Q: How does a binder grip a helical surface where greasy side chains sit among small polar and acidic ones? It has to cover the hydrocarbon without stranding polar groups away from water. The target here is the putative HTH-type transcriptional regulator YusO from Corynebacterium endometrii.

The target sequence: MHKTKGGKMDNVAEGRRQWAKHNGQESADILASVTSTIRLAQYFVSGGDKSLEPFGITFAQFELLTLLNYARRGYLPMSSIASRLQVPPPSLTHTVRKLEREGLLERTPDPQDKRSLRVSLTDQGTVLLSSATPAFNAFLASLELDSQARETLIEVSARLRGFEI

The starting minibinder, 90 residues long: SKEEIIEKVIDTAIEFFETIEKVKGEDEEVAKELEKILKNFIKDVMKELSKGSKKVVEGLEKIIEKYEKKFQAALKKYKKKKKKKKKKKQ

A: Every structure and binding effect described here is computed, not measured. On binder helix 1, Lys2 forms a salt bridge with target Asp123, while Ile10, Ile14 and Phe17 lie along target Ser130, Pro134, Ala135 and Ala138. On binder helix 2, Leu38, Lys39 and Ile42 cover target Glu53, Pro54 and Phe55, while Met46 and Leu49 share target Gln124, Val127 and Leu128. The best design at any point serves as the parent sequence.

Q: What happens with Lys2→Arg, Phe17→Gln, Lys39→Phe and Ile42→Val?

A: That design comes out behind in the prediction. Arg2 keeps the salt bridge to target Asp123, but Phe39 cannot make the one to Glu53. Gln17 trades target Ala138 for Pro134, and the shorter Val42 leaves target Phe55. Elsewhere, helix 1 gains contacts while helix 2 sheds them, so no single mutation can be blamed.

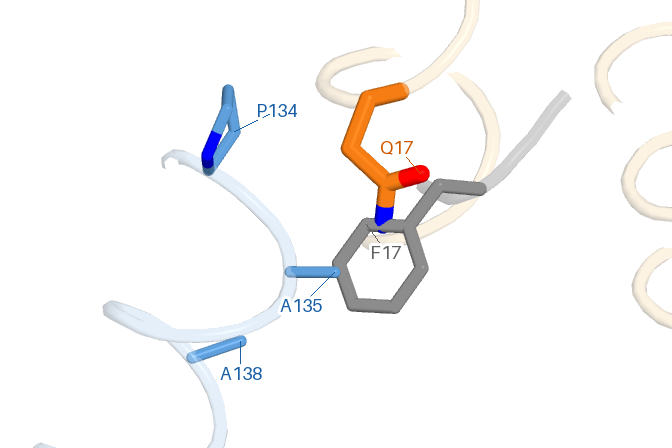
Phe17→Gln beside target Pro134, Ala135 and Ala138, with the old side chain gray, the new one orange and target residues blue. The close-ups each come from a single predicted structure, whose polar contacts are dashed; the description keeps to bonds found in a majority of the models.

Q: And Lys2→Tyr, Ala13→Tyr and Leu49→Gln?

A: Predicted affinity is far lower. No reliable bound arrangement emerges, so the new contacts are unknown. Ala13, on helix 1, only grazes target Ser131, and a tyrosine may not fit there. Removing the charge of Lys2 or making position 49 polar could also contribute.

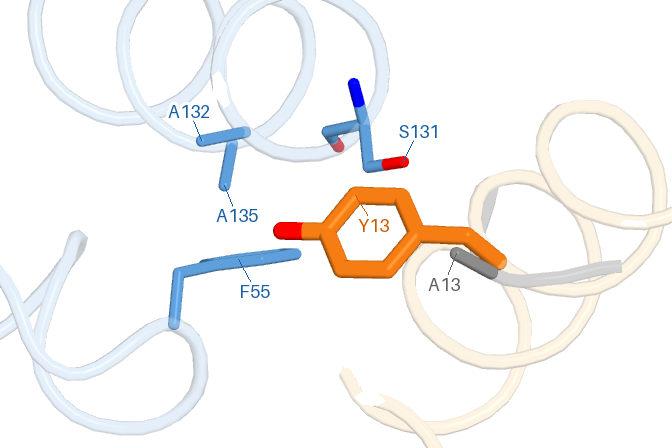
Ala13→Tyr, overlaid on the parent's pose, near target Phe55, Ser131 and Ala135.

Q: What about Leu38→Gln, Leu49→Tyr and Ser50→Glu on helix 2?

A: They bring a large predicted loss, and the binder's placement is uncertain. In the parent sequence, Leu38 rests on target Pro54, and Leu49 on target Gln124 and Val127. A polar amide and a bulky ring may suit those spots poorly, while Glu50 adds an acid near target Glu102.

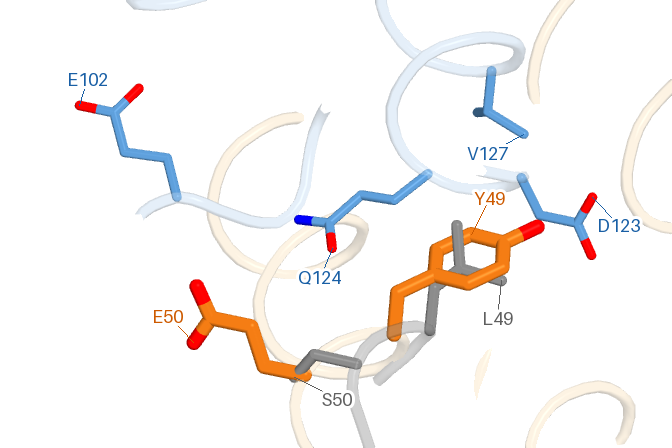
Leu49→Tyr and Ser50→Glu with target Glu102, Asp123, Gln124 and Val127.

Q: How do Ile10→Leu, Phe17→Leu and Met46→Ile fare?

A: The design falls far behind in the prediction, with no trustworthy model of the complex. All three positions stay hydrophobic, which suggests that shape matters too. Leucine lacks the flat ring that covers target Ala135 and Ala138, and isoleucine branches near the backbone where methionine is slender.

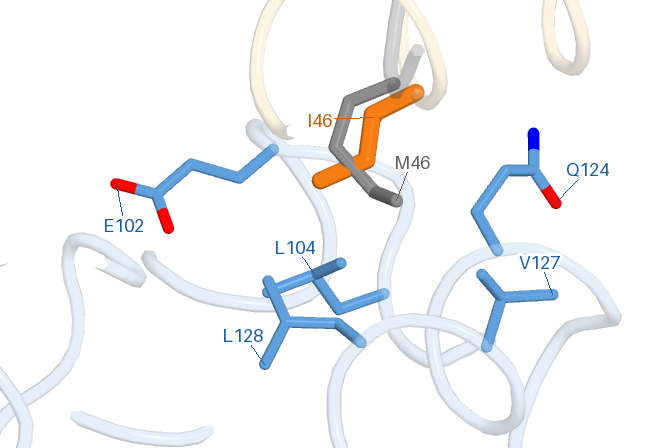
Met46→Ile among target Leu104, Gln124, Val127 and Leu128.

Q: What do Phe17→Tyr, Lys39→Ser, Leu49→Ile and Glu58→Ala do?

A: Predicted affinity is lower. Tyr17 and Ile49 keep the same partners, and position 58, on helix 3, has no lasting target contact either way. Ser39 retains target Pro54 but gives up Glu53 and its salt bridge. That is the visible difference, though with four mutations it need not be the cause.

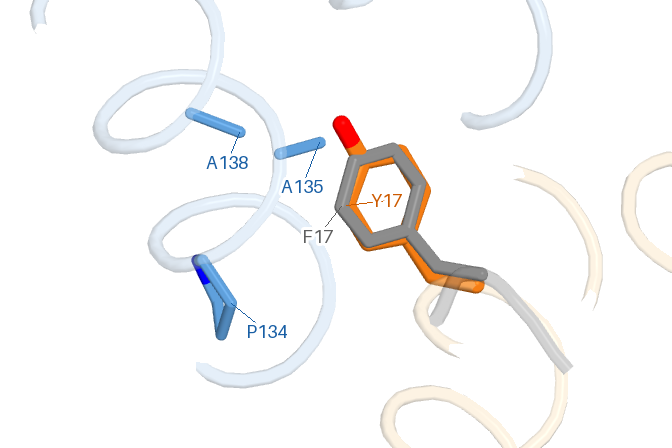
Phe17→Tyr beside target Pro134, Ala135 and Ala138.

Q: And Ile6→Leu with Lys39→Ser?

A: This pair comes out ahead in the prediction and gives the new parent sequence. On helix 1, Ile6 only brushes target Val127, whereas Leu6 settles against it and Asp123. Binder Ile10 also gains target Val127, and Phe17 gains target Pro134. Ser39 again loses the bridge to target Glu53, so that bridge is dispensable here. Closer seating of helix 1 plausibly explains the gain.

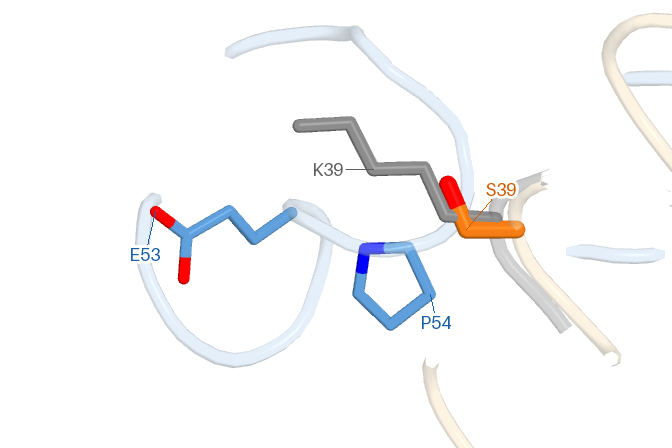
Lys39→Ser next to target Glu53 and Pro54.

Q: From there, what about Leu6→Val, Phe17→Tyr and Ser39→Val?

A: The result is a large predicted loss. Tyr17 and Val39 preserve their positions' contacts, but Val6, one carbon shorter, leaves target Asp123 and scarcely reaches Val127. Lost reach is a reasonable inference, although that mutation is not isolated.

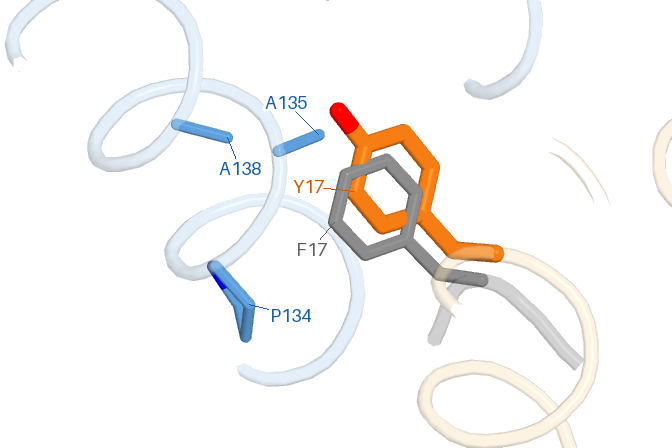
Phe17→Tyr with target Pro134, Ala135 and Ala138.

Q: How does Leu38→Gln with Leu49→Ile compare?

A: Its predicted affinity is much lower. Leu38 lightly touches target Pro54 and Phe55, and Gln38 keeps only the touch on Phe55. Ile49 holds target Gln124 but loses Val127, while binder Ala13 gains target Ser131. Reduced hydrophobic cover may matter, but these modest shifts hardly explain so large a drop.

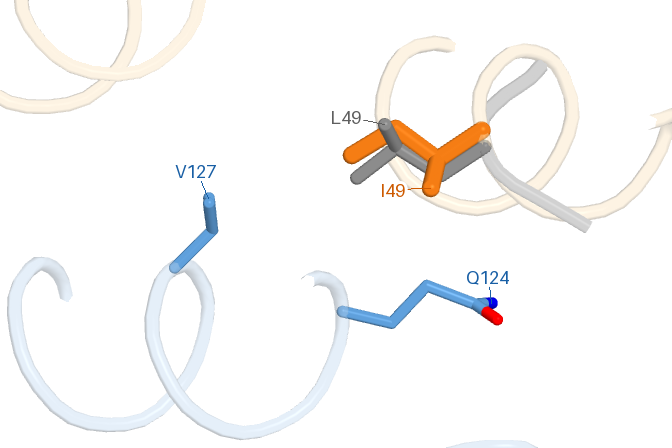
Leu49→Ile beside target Gln124 and Val127.

Q: What follows from Phe17→Tyr and Leu38→His?

A: A predicted loss follows. His38 presses against target Phe55, but binder Ile42 loses that ring and Ser39 loses target Pro54. Tyr17 also leaves target Ala138. The histidine may make its contact at its neighbors' expense.

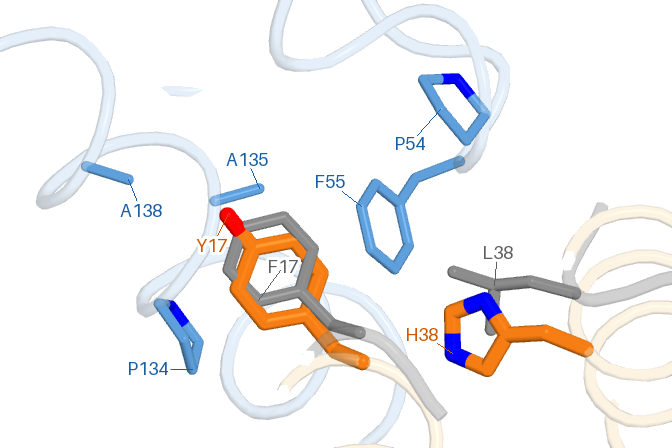
Phe17→Tyr and Leu38→His with target Pro54, Phe55, Pro134, Ala135 and Ala138.

Q: And Leu6→Ser with Ile10→Thr?

A: That design comes out far behind in the prediction. Ser6 leaves target Asp123 and only skims Val127, while Thr10 keeps target Ser130 but loses Val127. Binder Phe17 slips off target Pro134 too. These smaller, polar side chains probably leave the target's valine poorly covered.

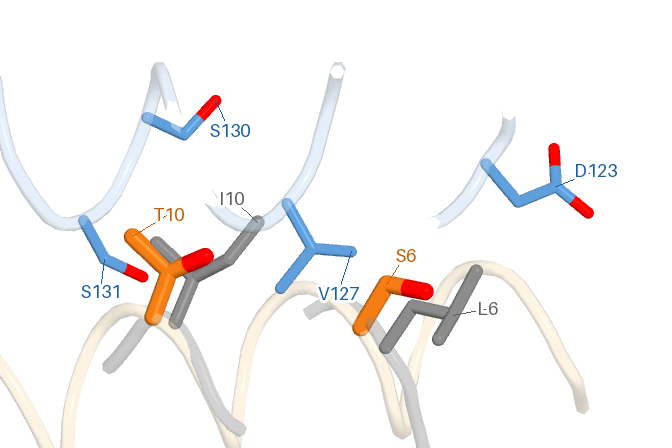
Leu6→Ser and Ile10→Thr near target Asp123, Val127, Ser130 and Ser131.

Q: What about Phe17→Asp and Lys24→Ala?

A: Predicted affinity is far lower. Phe17 spans target Pro134, Ala135 and Ala138, whereas Asp17 meets only Ala135. Position 24, on helix 1, has no stable target contact before or after. The likelier cause is therefore the short, charged aspartate, which is costly to strip of water against a nonpolar patch.

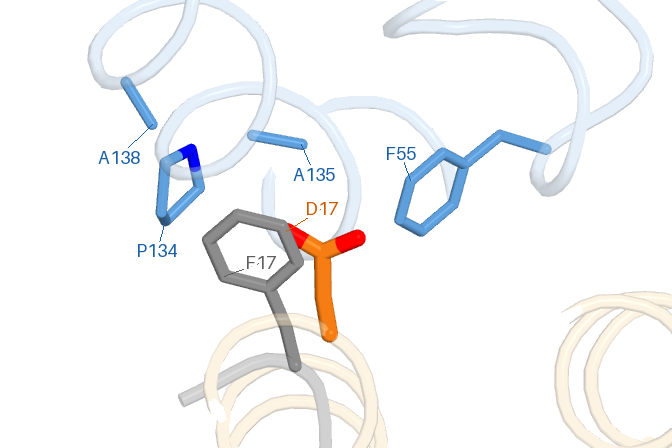
Phe17→Asp among target Phe55, Pro134, Ala135 and Ala138.

Q: How do Lys32→Glu, Ile42→Met, Met46→Leu and Ser50→Gly fare?

A: These helix 2 mutations give a predicted gain, and all enter the parent sequence. The longer Met42 keeps target Phe55 and adds Leu128 and Ser131. Leu46 keeps target Gln124 and Leu128, exchanging Val127 for Leu104, and binder Leu38 now rests on target Phe55. Position 32 still makes no lasting contact, and position 50 still only grazes target Gln124. Fuller packing around positions 42 and 46 seems responsible, but the credit belongs to the set.

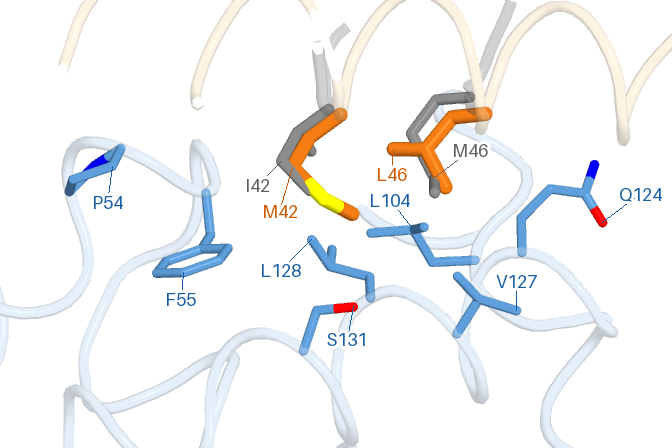
Ile42→Met and Met46→Leu with target Phe55, Leu104, Gln124, Val127, Leu128 and Ser131.

Q: What happens with Ile10→Val, Val45→Ala and Leu49→Ile?

A: Predicted affinity is higher, making this the parent sequence. Val10 retains target Val127 and Ser130, and Ile49 adds target Asp123 to Gln124 and Val127. On helix 2, Ala45 gives up a faint touch on target Val127, while Leu46 returns to that valine from target Leu104. Binder Leu6 picks up packing against target Asp123. Ile49 also appears in two designs that fall behind, so its value may depend on context, perhaps on room left by smaller neighbors.

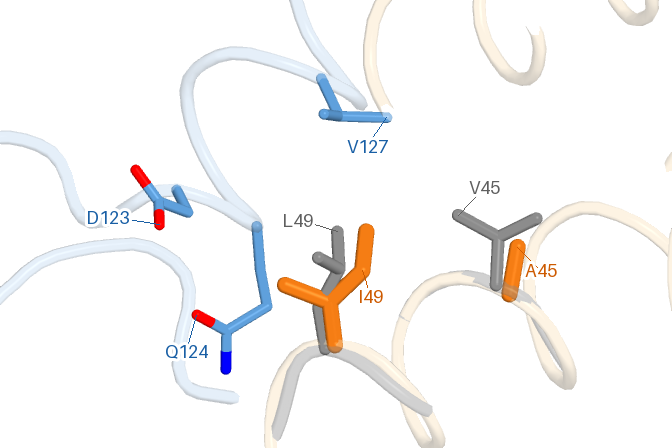
Leu49→Ile and Val45→Ala beside target Asp123, Gln124 and Val127.

Q: And Lys2→Glu, Glu35→Asp and Ile49→Ala?

A: The predicted loss is large, and the binder finds no dependable position. Glu2 would put a negative charge where lysine pairs with target Asp123, and Ala49 would remove most of a side chain covering target Asp123, Gln124 and Val127. Either could matter more than shortening Glu35, a helix 2 residue that only brushes target Pro54.

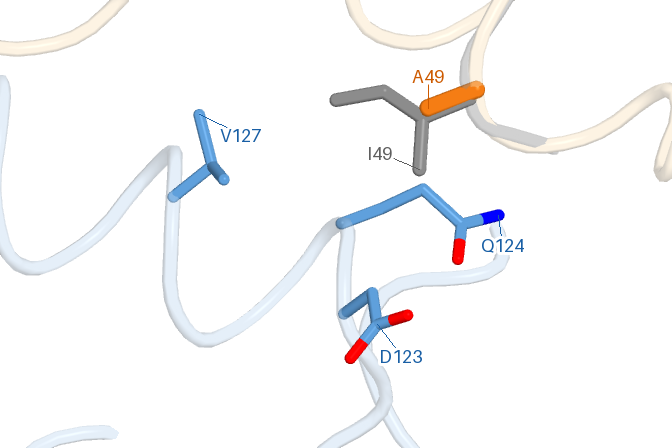
Ile49→Ala, overlaid on the parent's pose, with target Asp123, Gln124 and Val127.

Q: What do Met42→His, Leu46→Gln and Gly50→Tyr do?

A: They put the design far behind in the prediction. Gln46 hydrogen-bonds to target Gln124, including its backbone, and Tyr50 leans on the same residue. However, Gln46 loses target Val127, His42 loses target Leu128 and Ser131, and Ser39 loses the hydrogen bond that it makes in the parent to the backbone of target Pro54. The new polar bonds apparently cannot repay what is lost.

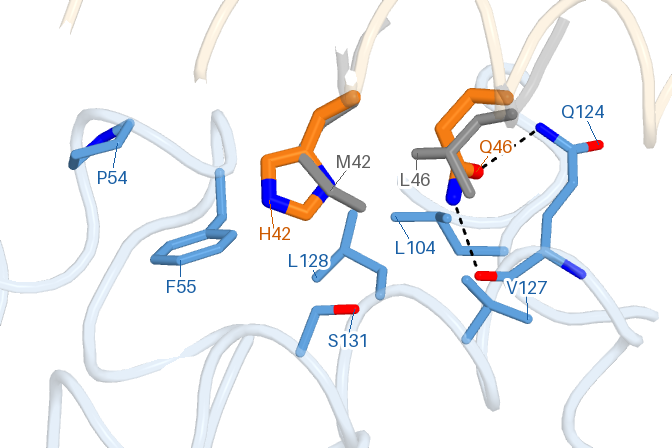
Met42→His and Leu46→Gln among target Phe55, Gln124, Val127, Leu128 and Ser131.

Q: What about Ala13→Pro, Ile14→Val, Phe17→Tyr and Val56→Leu?

A: Predicted affinity is lower. Pro13 and Val14 both gain packing on target Ser131, but Tyr17 keeps only target Ala135. Binder Leu6 leaves target Asp123 and Val127, and Ser39 loses its hydrogen bond. Position 56, on helix 3, stays out of the interface. Proline may distort helix 1, which would fit the losses on either side of it.

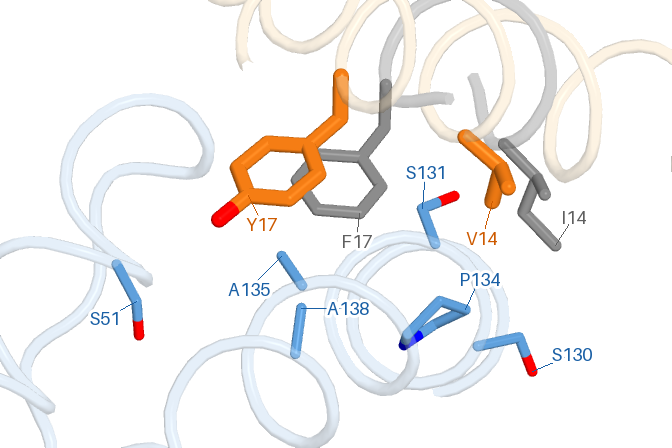
Phe17→Tyr and Ile14→Val near target Ser131, Pro134, Ala135 and Ala138.

Q: Which design is best overall?

A: It is the one combining Ile6→Leu, Ile10→Val, Lys32→Glu, Lys39→Ser, Ile42→Met, Val45→Ala, Met46→Leu, Leu49→Ile and Ser50→Gly. It comes out far ahead of the start in the prediction, with a confidently modelled interface.

Its sequence: SKEEILEKVVDTAIEFFETIEKVKGEDEEVAEELEKILSNFMKDALKEIGKGSKKVVEGLEKIIEKYEKKFQAALKKYKKKKKKKKKKKQ

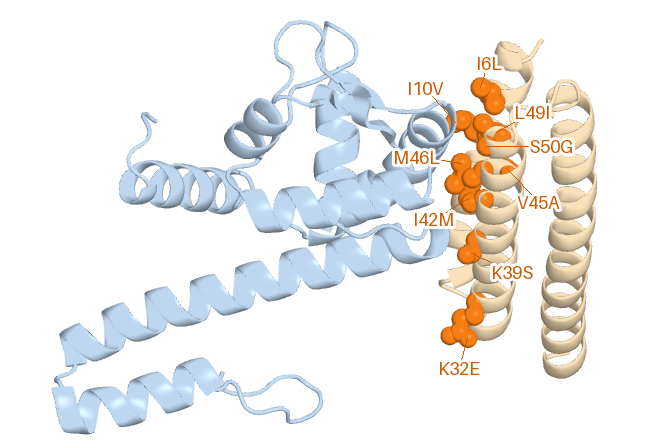
The whole final complex, with the target pale blue, the binder pale orange and side chains that differ from the start as orange spheres.

Q: What does this target want from a binder?

A: The predictions favor two helices of closely fitted hydrophobic side chains. On binder helix 1, that means leucine at 6 and valine or isoleucine at 10 around target Val127, then Ile14 and Phe17 over target Pro134, Ala135 and Ala138, with a positive residue at 2 for target Asp123. On helix 2, they favor Leu38 and a small Ser39 at target Pro54, a flexible Met42 spanning target Phe55 and Leu128, and Leu46 and Ile49 against target Gln124 and Val127. The salt bridge to target Glu53 can be spared.

The predictions disfavor designs that shorten binder position 6, replace Phe17 even with tyrosine, put tyrosine or proline at 13, remove the positive charge at 2, or bring polar groups to 6, 10, 38, 42, 46 or 49. Because every mutation comes with others, each preference is an inference from combinations.